The target is a bacterial addiction module toxin.

Target sequence: MYQVILEEPVQRQIRKLDPFVQKRLFRALVKLEKNPRAAGTKKLRGINDLYRLRVGDFRVLYQIEDDKLFVLVVALGHRRDIYRF

Starting nanobody, numbered sequentially along the chain: QVQLVESGGGLVRTGGSLRLSCAASGSLTDMHVMKWYRQAPGLQREWIATITSGEPITYASSVEGRFTGSRENEETVYLYLNNLEPEDTAVYYCEVRDLLKGESYWGQGTQVTVSS

Folding the sequences together gives this model.
Amino acid sequence: MYQVILEEPVQRQIRKLDPFVQKRLFRALVKLEKNPRAAGTKKLRGINDLYRLRVGDFRVLYQIEDDKLFVLVVALGHRRDIYRF
Amino acid sequence: QVQLVESGGGLVRTGGSLRLSCAASGSLTDMHVMKWYRQAPGLQREWIATITSGEPITYASSVEGRFTGSRENEETVYLYLNNLEPEDTAVYYCEVRDLLKGESYWGQGTQVTVSS
């Protein structure tokens, strides 16, 4: 069972979102705790430890630390703001 | 700050059932995740179940099919322990995790003892 941890910039971004979007993101993040490599996730090219999860119009970037069972969420971005990834 | 109280433990025979409850005091939101753990003597704490608002409850494979969680409200969850075996003997804990802040709060635990 992994533990999801949000980096502080991601925490600040989520706090600014409307409650419905926050709840949707948190439901998706909790599912990563059981399987961070489940269907709907993608390992990104050129960055060995980086994965992407799509949640509606948002993209969640995260790293998996299997030795410590952590999923570190390093970025959150809207699909219209590609350069933030 | 969140304070947690587990209850419902006790002594039961093999094959028996118990209902555990976890009541939280303080400000919980949909961004809090409630979890059940247990710790048998001499062993590490074992994750049992995760209860997230609006989602099906997830279980550890060791208890799936025998234990059933439920949520009464935002501050109270239950764990129904069915078909208990001596190896289920442990202190059962609930945890509330604030995913946004990365903070965890634990109760003092409730003892479950299963006799043969």
């Amino acid at each position: 069972m992994y533990q999801v941890i949000l980096e502080e910039p991601v925490q600040r971004q989520i706090r600014k979102l409307d409650p419905f979007v926050q709840k949707r993101l948190f439901r998706a993040l909790v599912k990563l705790e059981k399987n961070p490599r489940a269907a709907g996730t993608k390992k990104l090219r050129g960055i060995n430890d980086l994965y992407r999860l799509r949640v509606g119009d948002f993209r969640v970037l995260y790293q998996i630390e299997d030795d410590k069972l952590f999923v570190l969420v390093v970025a959150l971005g809207h699909r219209r703001d590609i350069y933030r990834f | 700050q969140v304070q947690l109280v587990e209850s419902g433990g006790g002594l039961v025979r093999t094959g028996g059932s118990l209902r555990l409850s976890c009541a939280a005091s303080g400000s919980l939101t949909d961004m809090h995740v409630m979890k059940w753990y247990r710790q048998a003597p001499g062993l590490q704490r074992e994750w049992i179940a995760t209860i997230t608002s609006g989602e099906p409850i997830t279980y550890a494979s060791s208890v799936e099919g025998r234990f059933t969680g439920s949520r009464e409200n935002e501050e109270t969850v239950y764990l129904y322990l069915n078909n208990l075996e001596p190896e289920d003997t442990a202190v059962y804990y609930c945890e509330v995790r604030d995913l946004l802040k990365g903070e965890s709060y634990w109760g003092q635990g409730t003892q479950v003892t299963v006799s043969s």

All structures and binding outcomes described here were computed, not measured.

The first step introduced T50V, S53A and G54R into the nanobody and was predicted to be harmful, so the starting sequence remained the working design. In CDR2, the backbone of Ser53 had hydrogen-bonded to the target's Arg27, while Thr50 and Gly54 made only glancing contact. The variant had no reliable binding pose. Placing an arginine beside the target's Arg27 may have caused charge repulsion.

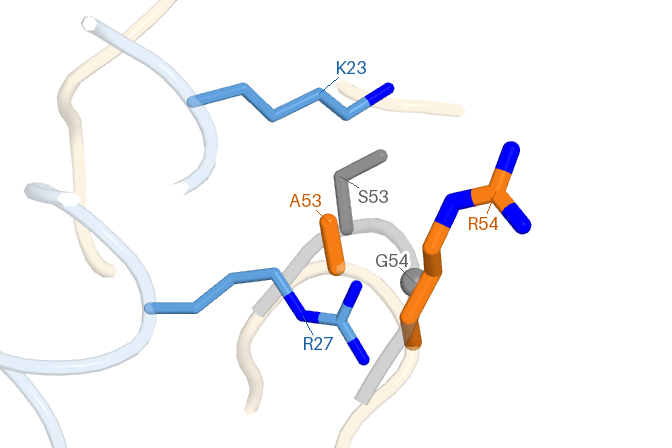
G54R and S53A near target Lys23 and Arg27, with old side chains in gray, new ones in orange and target residues in blue. Throughout, dashed lines are the polar contacts of just the one model drawn; the text counts only contacts that most of the models share.

With K35Y, S53A and R97L, the modelled interface deteriorated, and the mutations were dropped. The binder's Lys35 and Arg97 had both formed salt bridges with target Glu33, and Arg97 had also hydrogen-bonded to the backbone of target Val4. Neither replacement could supply a positive charge, which may be why no convincing pose emerged.

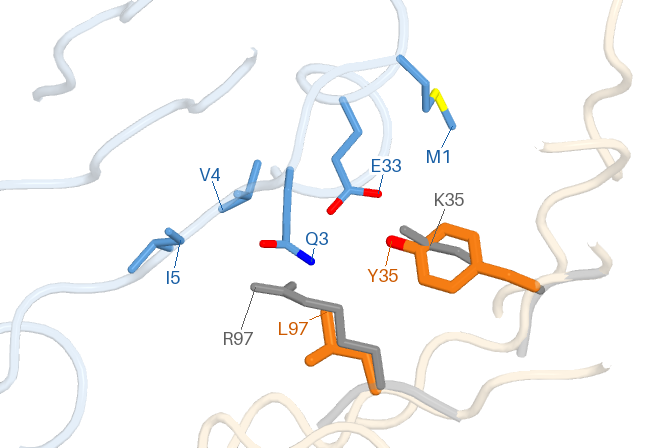
R97L and K35Y, laid onto the earlier pose, near target Gln3, Val4 and Glu33.

The next step, V33I with R97Y, was predicted to be highly advantageous and gave a new working design. In CDR1, Val33 had only grazed target Val30, whereas the larger Ile33 packed against target Phe26. In CDR3, Tyr97 gave up arginine's salt bridge but still lay against the target's Gln3 and hydrogen-bonded to its Val4 backbone. Better nonpolar packing probably outweighed the lost charge pairing, though the two mutations could not be credited separately.

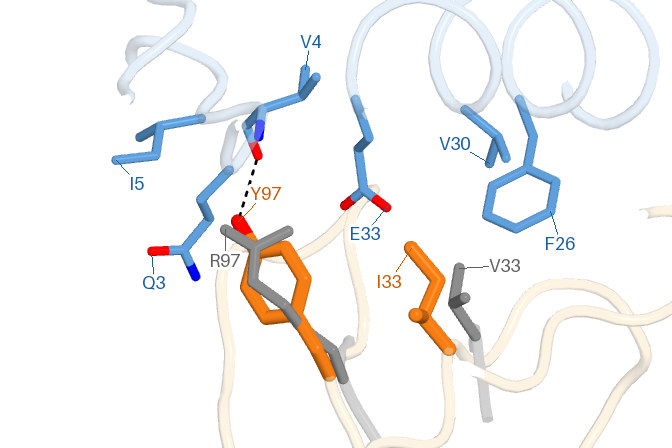
R97Y and V33I with target Gln3, Val4, Phe26, Val30 and Glu33.

Combining I33V and L100V was predicted to be very damaging, and both were rejected. The binder's Ile33 and Leu100 had rested on target Phe26 and Ile14, respectively. Each valine was a carbon shorter and may have fallen short of these hydrophobic partners; the complex could no longer be modelled with confidence.

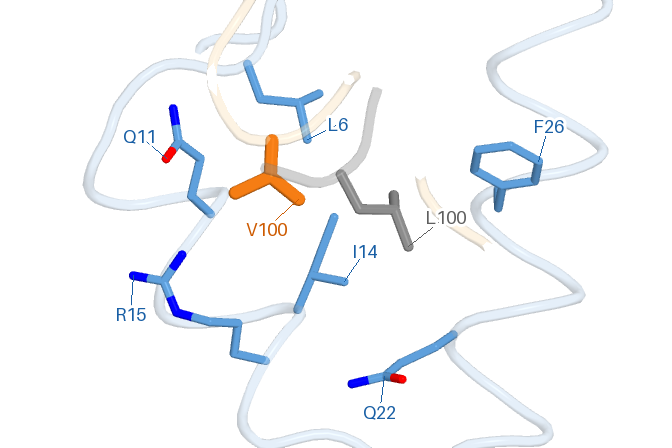
L100V among target Leu6, Gln11, Ile14 and Arg15.

D30F, L99M and G102N together were predicted to be helpful and were carried forward. Phe30 traded aspartate's salt bridge with target Lys23 for packing against that lysine and target Gln22. Flexible Met99 covered the same hydrophobic patch as leucine had, the target's Val4, Leu6, Phe26 and Leu29, and Asn102 stayed peripheral. The binder's Met31 also reached target Ile14, and its Leu100 gained packing and a backbone hydrogen bond with target Arg15, so the benefit may have been partly indirect.

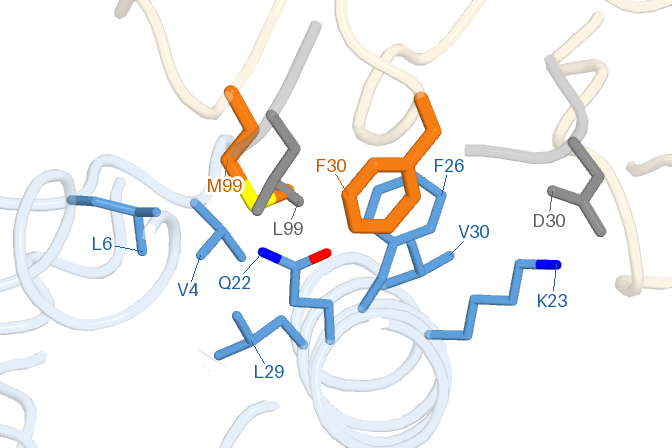
L99M and D30F with target Val4, Leu6, Gln22, Lys23, Phe26 and Leu29.

The modelled interface deteriorated sharply with I33V, T58I and L100I, which were discarded. Val33 still touched target Phe26, Ile100 kept leucine's partners, and Ile58 gained packing on target Lys34. However, the binder's Lys35 lost its salt bridge to target Glu33, and its Met99 lost target Leu29. Small changes of shape may have unsettled neighboring residues, although the contacts only partly explained so large a loss.

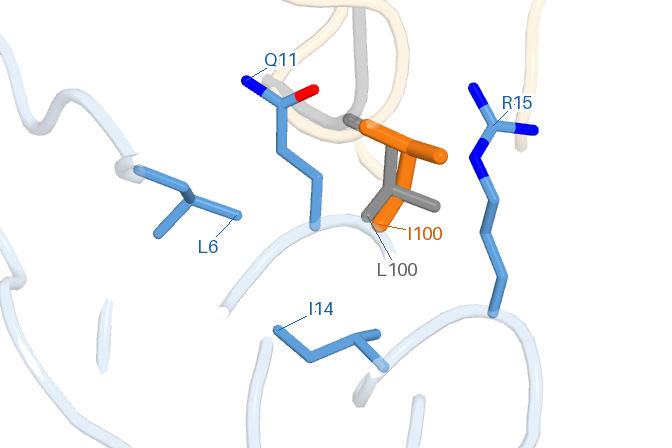
L100I beside target Leu6, Gln11, Ile14 and Arg15.

A step comprising M31F, I33K and L100V was predicted to be very harmful and was not kept. The original residues had covered the target's Ile14, Arg15, Phe26 and Val30, and the variant found no dependable pose. Lysine would have brought a charge to a nonpolar surface, a plausible cause, but the rigid ring at 31 and the shorter side chain at 100 were also suspects.

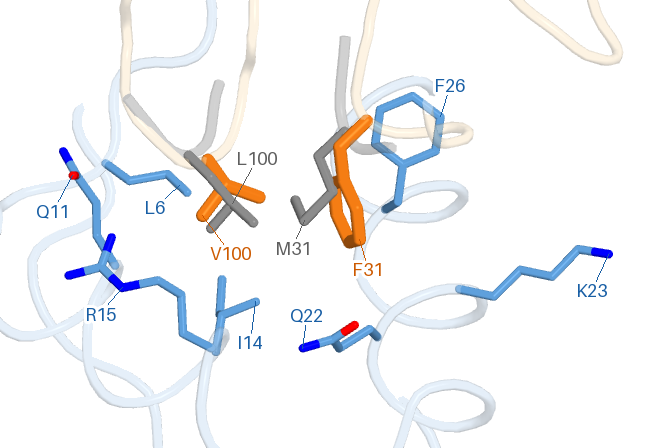
M31F and L100V near target Ile14, Arg15, Gln22 and Phe26.

T52L with M99V was predicted to be strongly damaging, leaving the working design unchanged. Leu52 met the target's Phe26 and Val30, just as threonine had. Val99, by contrast, retained target Leu6 but lost Val4, Phe26 and Leu29. A short, branched side chain appeared unable to span this patch, and a new hydrogen bond from the binder's Asn102 to the target's Leu6 backbone did not make up the loss.

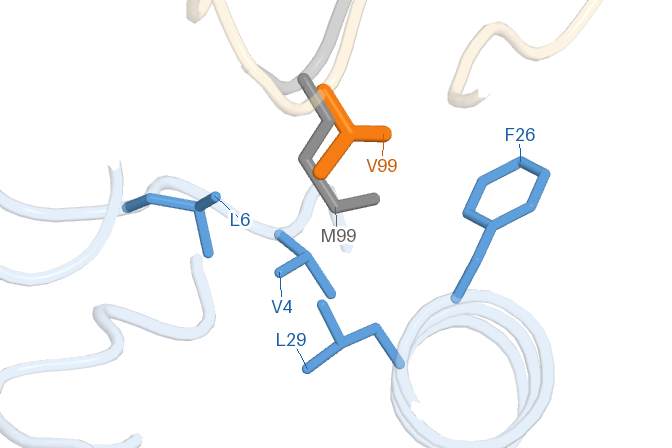
M99V facing target Val4, Leu6, Phe26 and Leu29.

The pair F30D and H32Y was predicted to be harmless, but offered no gain and was not adopted. Asp30 lost phenylalanine's packing on target Gln22 and Lys23, while Tyr32, like histidine, merely brushed target Phe26. This suggested that the ring at binder position 30 was dispensable.

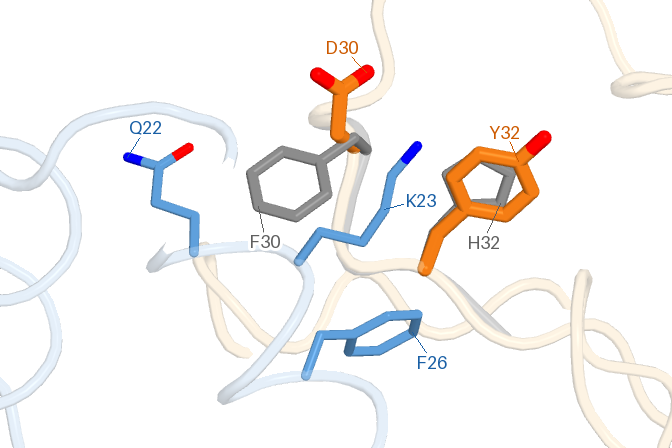
F30D and H32Y near target Gln22, Lys23 and Phe26.

When K35R, M99A and N102F were introduced, the modelled interface deteriorated greatly, and the step was abandoned. No trustworthy pose remained. Alanine removed most of the side chain that had filled the target's patch around Leu6 and Phe26, the likeliest explanation. Arg35 preserved lysine's charge, and Phe102 added bulk where asparagine had scarcely met the target.

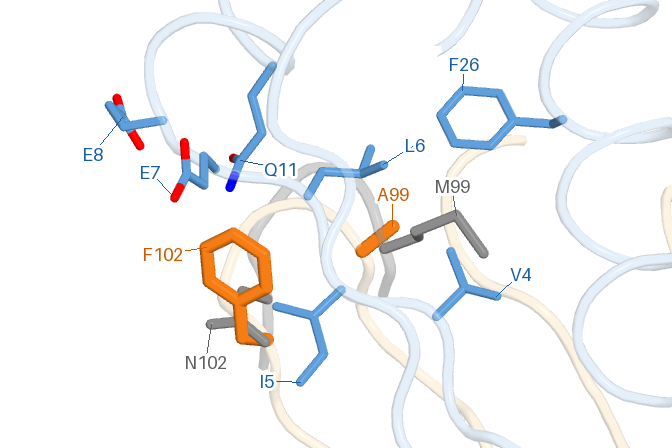
M99A and N102F with target Val4, Ile5, Leu6, Gln11 and Phe26.

K35T, G54S and E55D were also predicted to be very harmful and were set aside. The binder's Lys35 and Glu55 had formed salt bridges with target Glu33 and Arg27, respectively, with Gly54 lying close to that arginine. Threonine removed one charge, aspartate shortened the reach of the other, and serine restricted the backbone. Any of these could have accounted for the absence of a reliable pose.

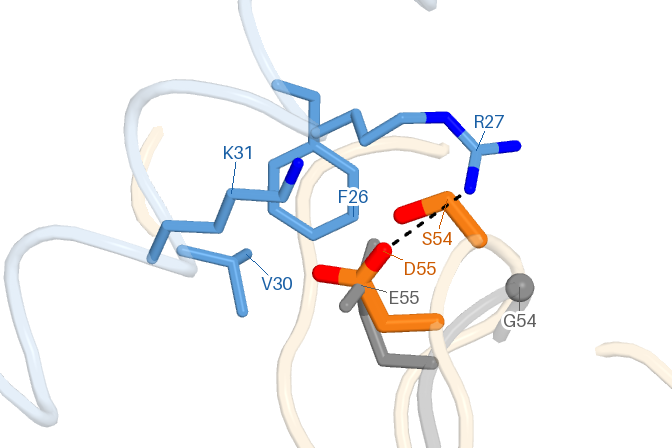
G54S and E55D near target Arg27, Val30 and Lys31.

The following step, H32R with Y97S, was predicted to be highly damaging and was rejected. Neither new residue held a steady contact with the target. Serine lost tyrosine's packing on target Gln3 and its hydrogen bond to the target's Val4 backbone. The binder shifted, and its Ile33 and Thr52 left target Phe26, suggesting that the large side chain at 97 had helped to position it.

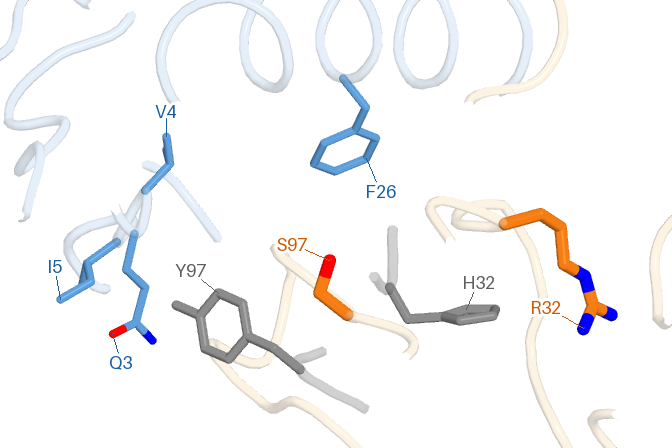
Y97S and H32R with target Gln3, Val4, Ile5 and Phe26.

For K35R with L100W, the prediction was again strongly harmful, and the working design stood. Arg35 maintained the salt bridge to target Glu33. Trp100 kept target Ile14 and spread onto Leu6, Gln22, Phe26 and Leu29, but gave up the packing and backbone hydrogen bond with target Arg15. The binder's Met31 and Met99 lost target Ile14 and Leu6, respectively, as though the bulky indole had displaced its own neighbors.

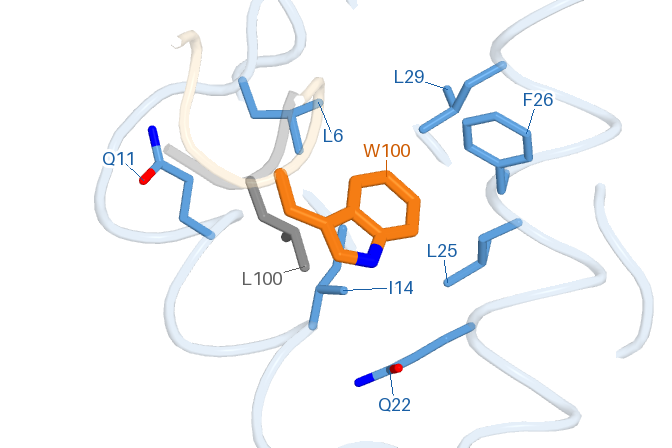
L100W among target Leu6, Ile14, Gln22, Phe26 and Leu29.

T50I, Y97F and M99Y were predicted to be tolerated, with no clear benefit, and were not retained. Ile50 made firmer contact with target Met1 than threonine had. Phe97, lacking a hydroxyl, lost the hydrogen bond to target Val4 but packed on the target's Gln3 and Ile5. Tyr99 lost target Leu6, kept the rest of the hydrophobic patch and hydrogen-bonded to target Glu33. Gains and losses seemed to balance.

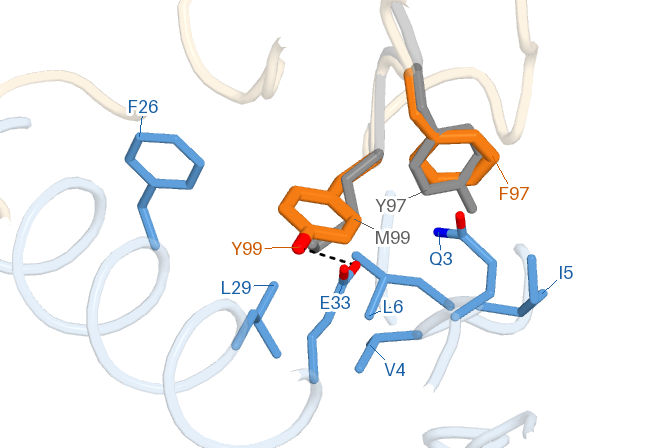
M99Y and Y97F with target Gln3, Val4, Ile5, Phe26, Leu29 and Glu33.

With T58Y, K101T and N102I, the modelled interface deteriorated severely, and none was carried forward. Thr58 had only skimmed the target's Met1 and Lys34, and Lys101 and Asn102 had lain loosely near its Gln11. Such light contacts did not explain why the variant lacked a credible pose.

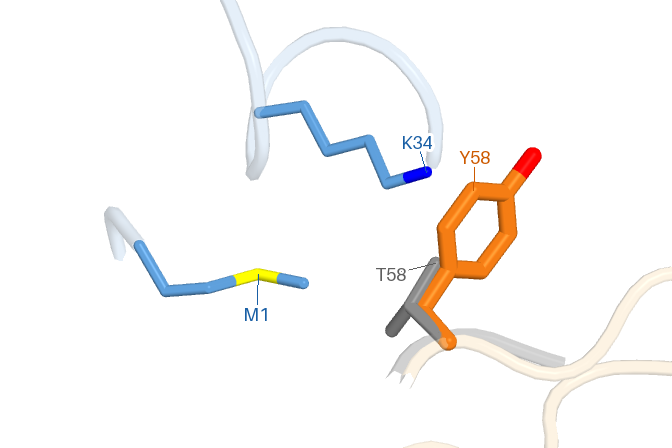
T58Y, laid onto the earlier pose, beside target Met1 and Lys34.

H32I and T58D were predicted to be advantageous and entered the working design. Asp58 formed a salt bridge with target Lys34, a charge pairing unavailable to threonine. Ile32 packed against the target's Lys23 and Arg27, whose side chains have long nonpolar stems. The pose shifted, bringing the binder's Thr29 against target Pro19, Gln22 and Lys23 while drawing its Met31 away from target Ile14 and Phe26. Either mutation could have supplied the gain.

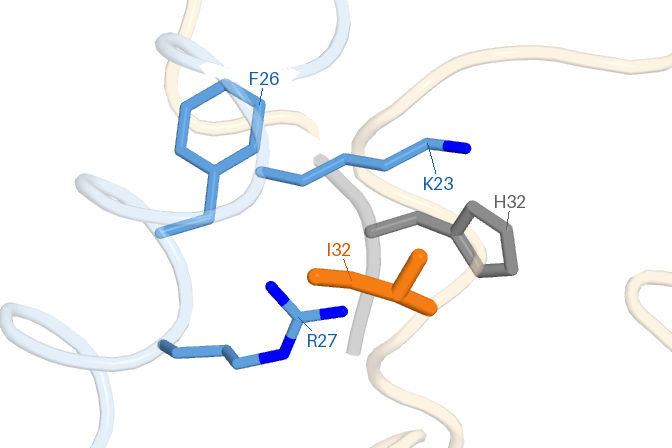
H32I with target Lys23, Phe26 and Arg27, the old binder laid onto the new pose.

The step I32Y with K101N was predicted to be harmful and was discarded. Asn101 gained a hydrogen bond to target Arg15, but Tyr32 lost isoleucine's packing on target Lys23 and Arg27. The pose moved again, undoing the contacts of the binder's Thr29 and restoring those of its Met31. The exchange was apparently unfavorable here, although losing the positive charge at 101 may also have mattered.

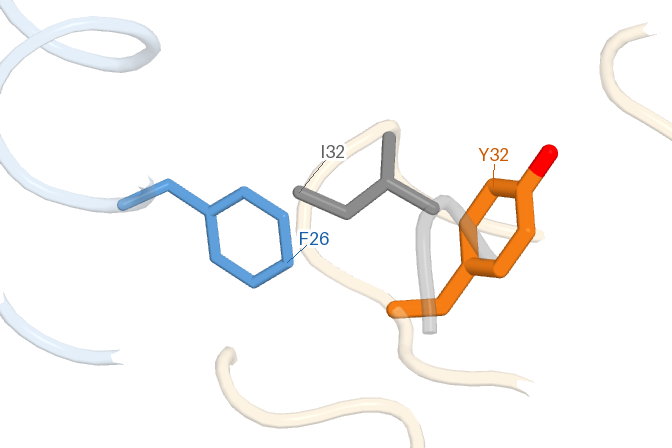
I32Y near target Phe26, the old binder laid onto the new pose.

With I32N, M34W and T50Y, the modelled interface improved, and all three were kept. Thr50 had hardly reached target Val30, whereas Tyr50 packed against the target's Met1, Val30 and Lys34 and hydrogen-bonded to its Glu33. Trp34, like methionine, made no lasting target contact. Asn32 gave up isoleucine's packing, and as the pose shifted, the binder's Thr29 lost its contacts and its Met31 regained target Phe26. Similar losses had accompanied the previous step's decline, so Tyr50 was the most plausible source of the gain.

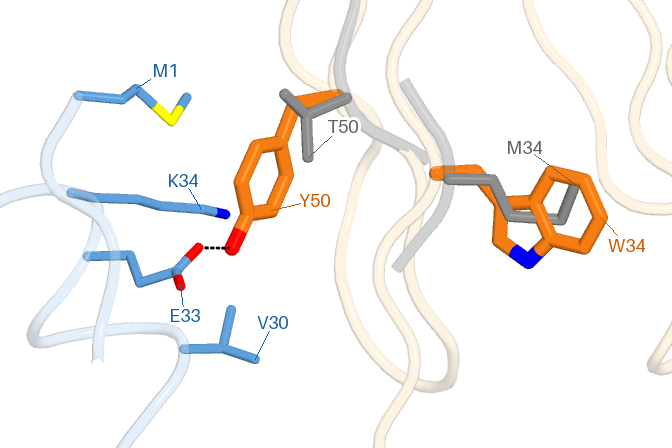
T50Y and M34W with target Met1, Val30, Glu33 and Lys34, the old binder laid onto the new pose.

This was the best design overall, predicted to be far better than the start and to have a confidently modelled interface. It carried D30F, H32N, V33I, M34W, T50Y, T58D, R97Y, L99M and G102N.

Final sequence: QVQLVESGGGLVRTGGSLRLSCAASGSLTFMNIWKWYRQAPGLQREWIAYITSGEPIDYASSVEGRFTGSRENEETVYLYLNNLEPEDTAVYYCEVYDMLKNESYWGQGTQVTVSS

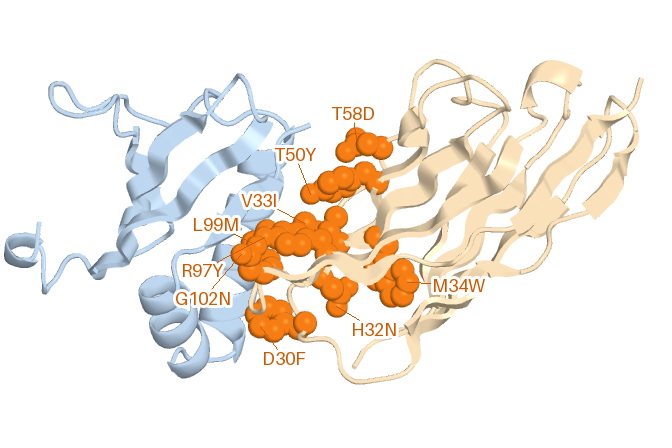
The whole final complex, with the target in pale blue, the binder in pale orange and side chains that differ from the start as orange spheres.

Taken together, the predictions favored covering the target's hydrophobic surface around Phe26 with well-fitted side chains. Binder position 99 needed length to span target Val4, Leu6, Phe26 and Leu29: methionine, leucine and tyrosine all served. Met31 and Ile33 added packing on target Phe26, and Leu100 suited target Ile14 and Arg15. Around this core, the predictions favored an aromatic residue at binder position 97 against target Gln3, a tyrosine at 50 offering both a ring and a hydrogen bond to target Glu33, and an aspartate at 58 opposite target Lys34. Binder positions 30 and 32 were more permissive.

The predictions disfavored small residues at binder positions 97 and 99, valine or lysine at 33, and valine, isoleucine or tryptophan at 100. Every variant that replaced Lys35 also fared worse, although its salt bridge was not among the final contacts. Because every step combined mutations, these preferences remained inferences about the individual positions.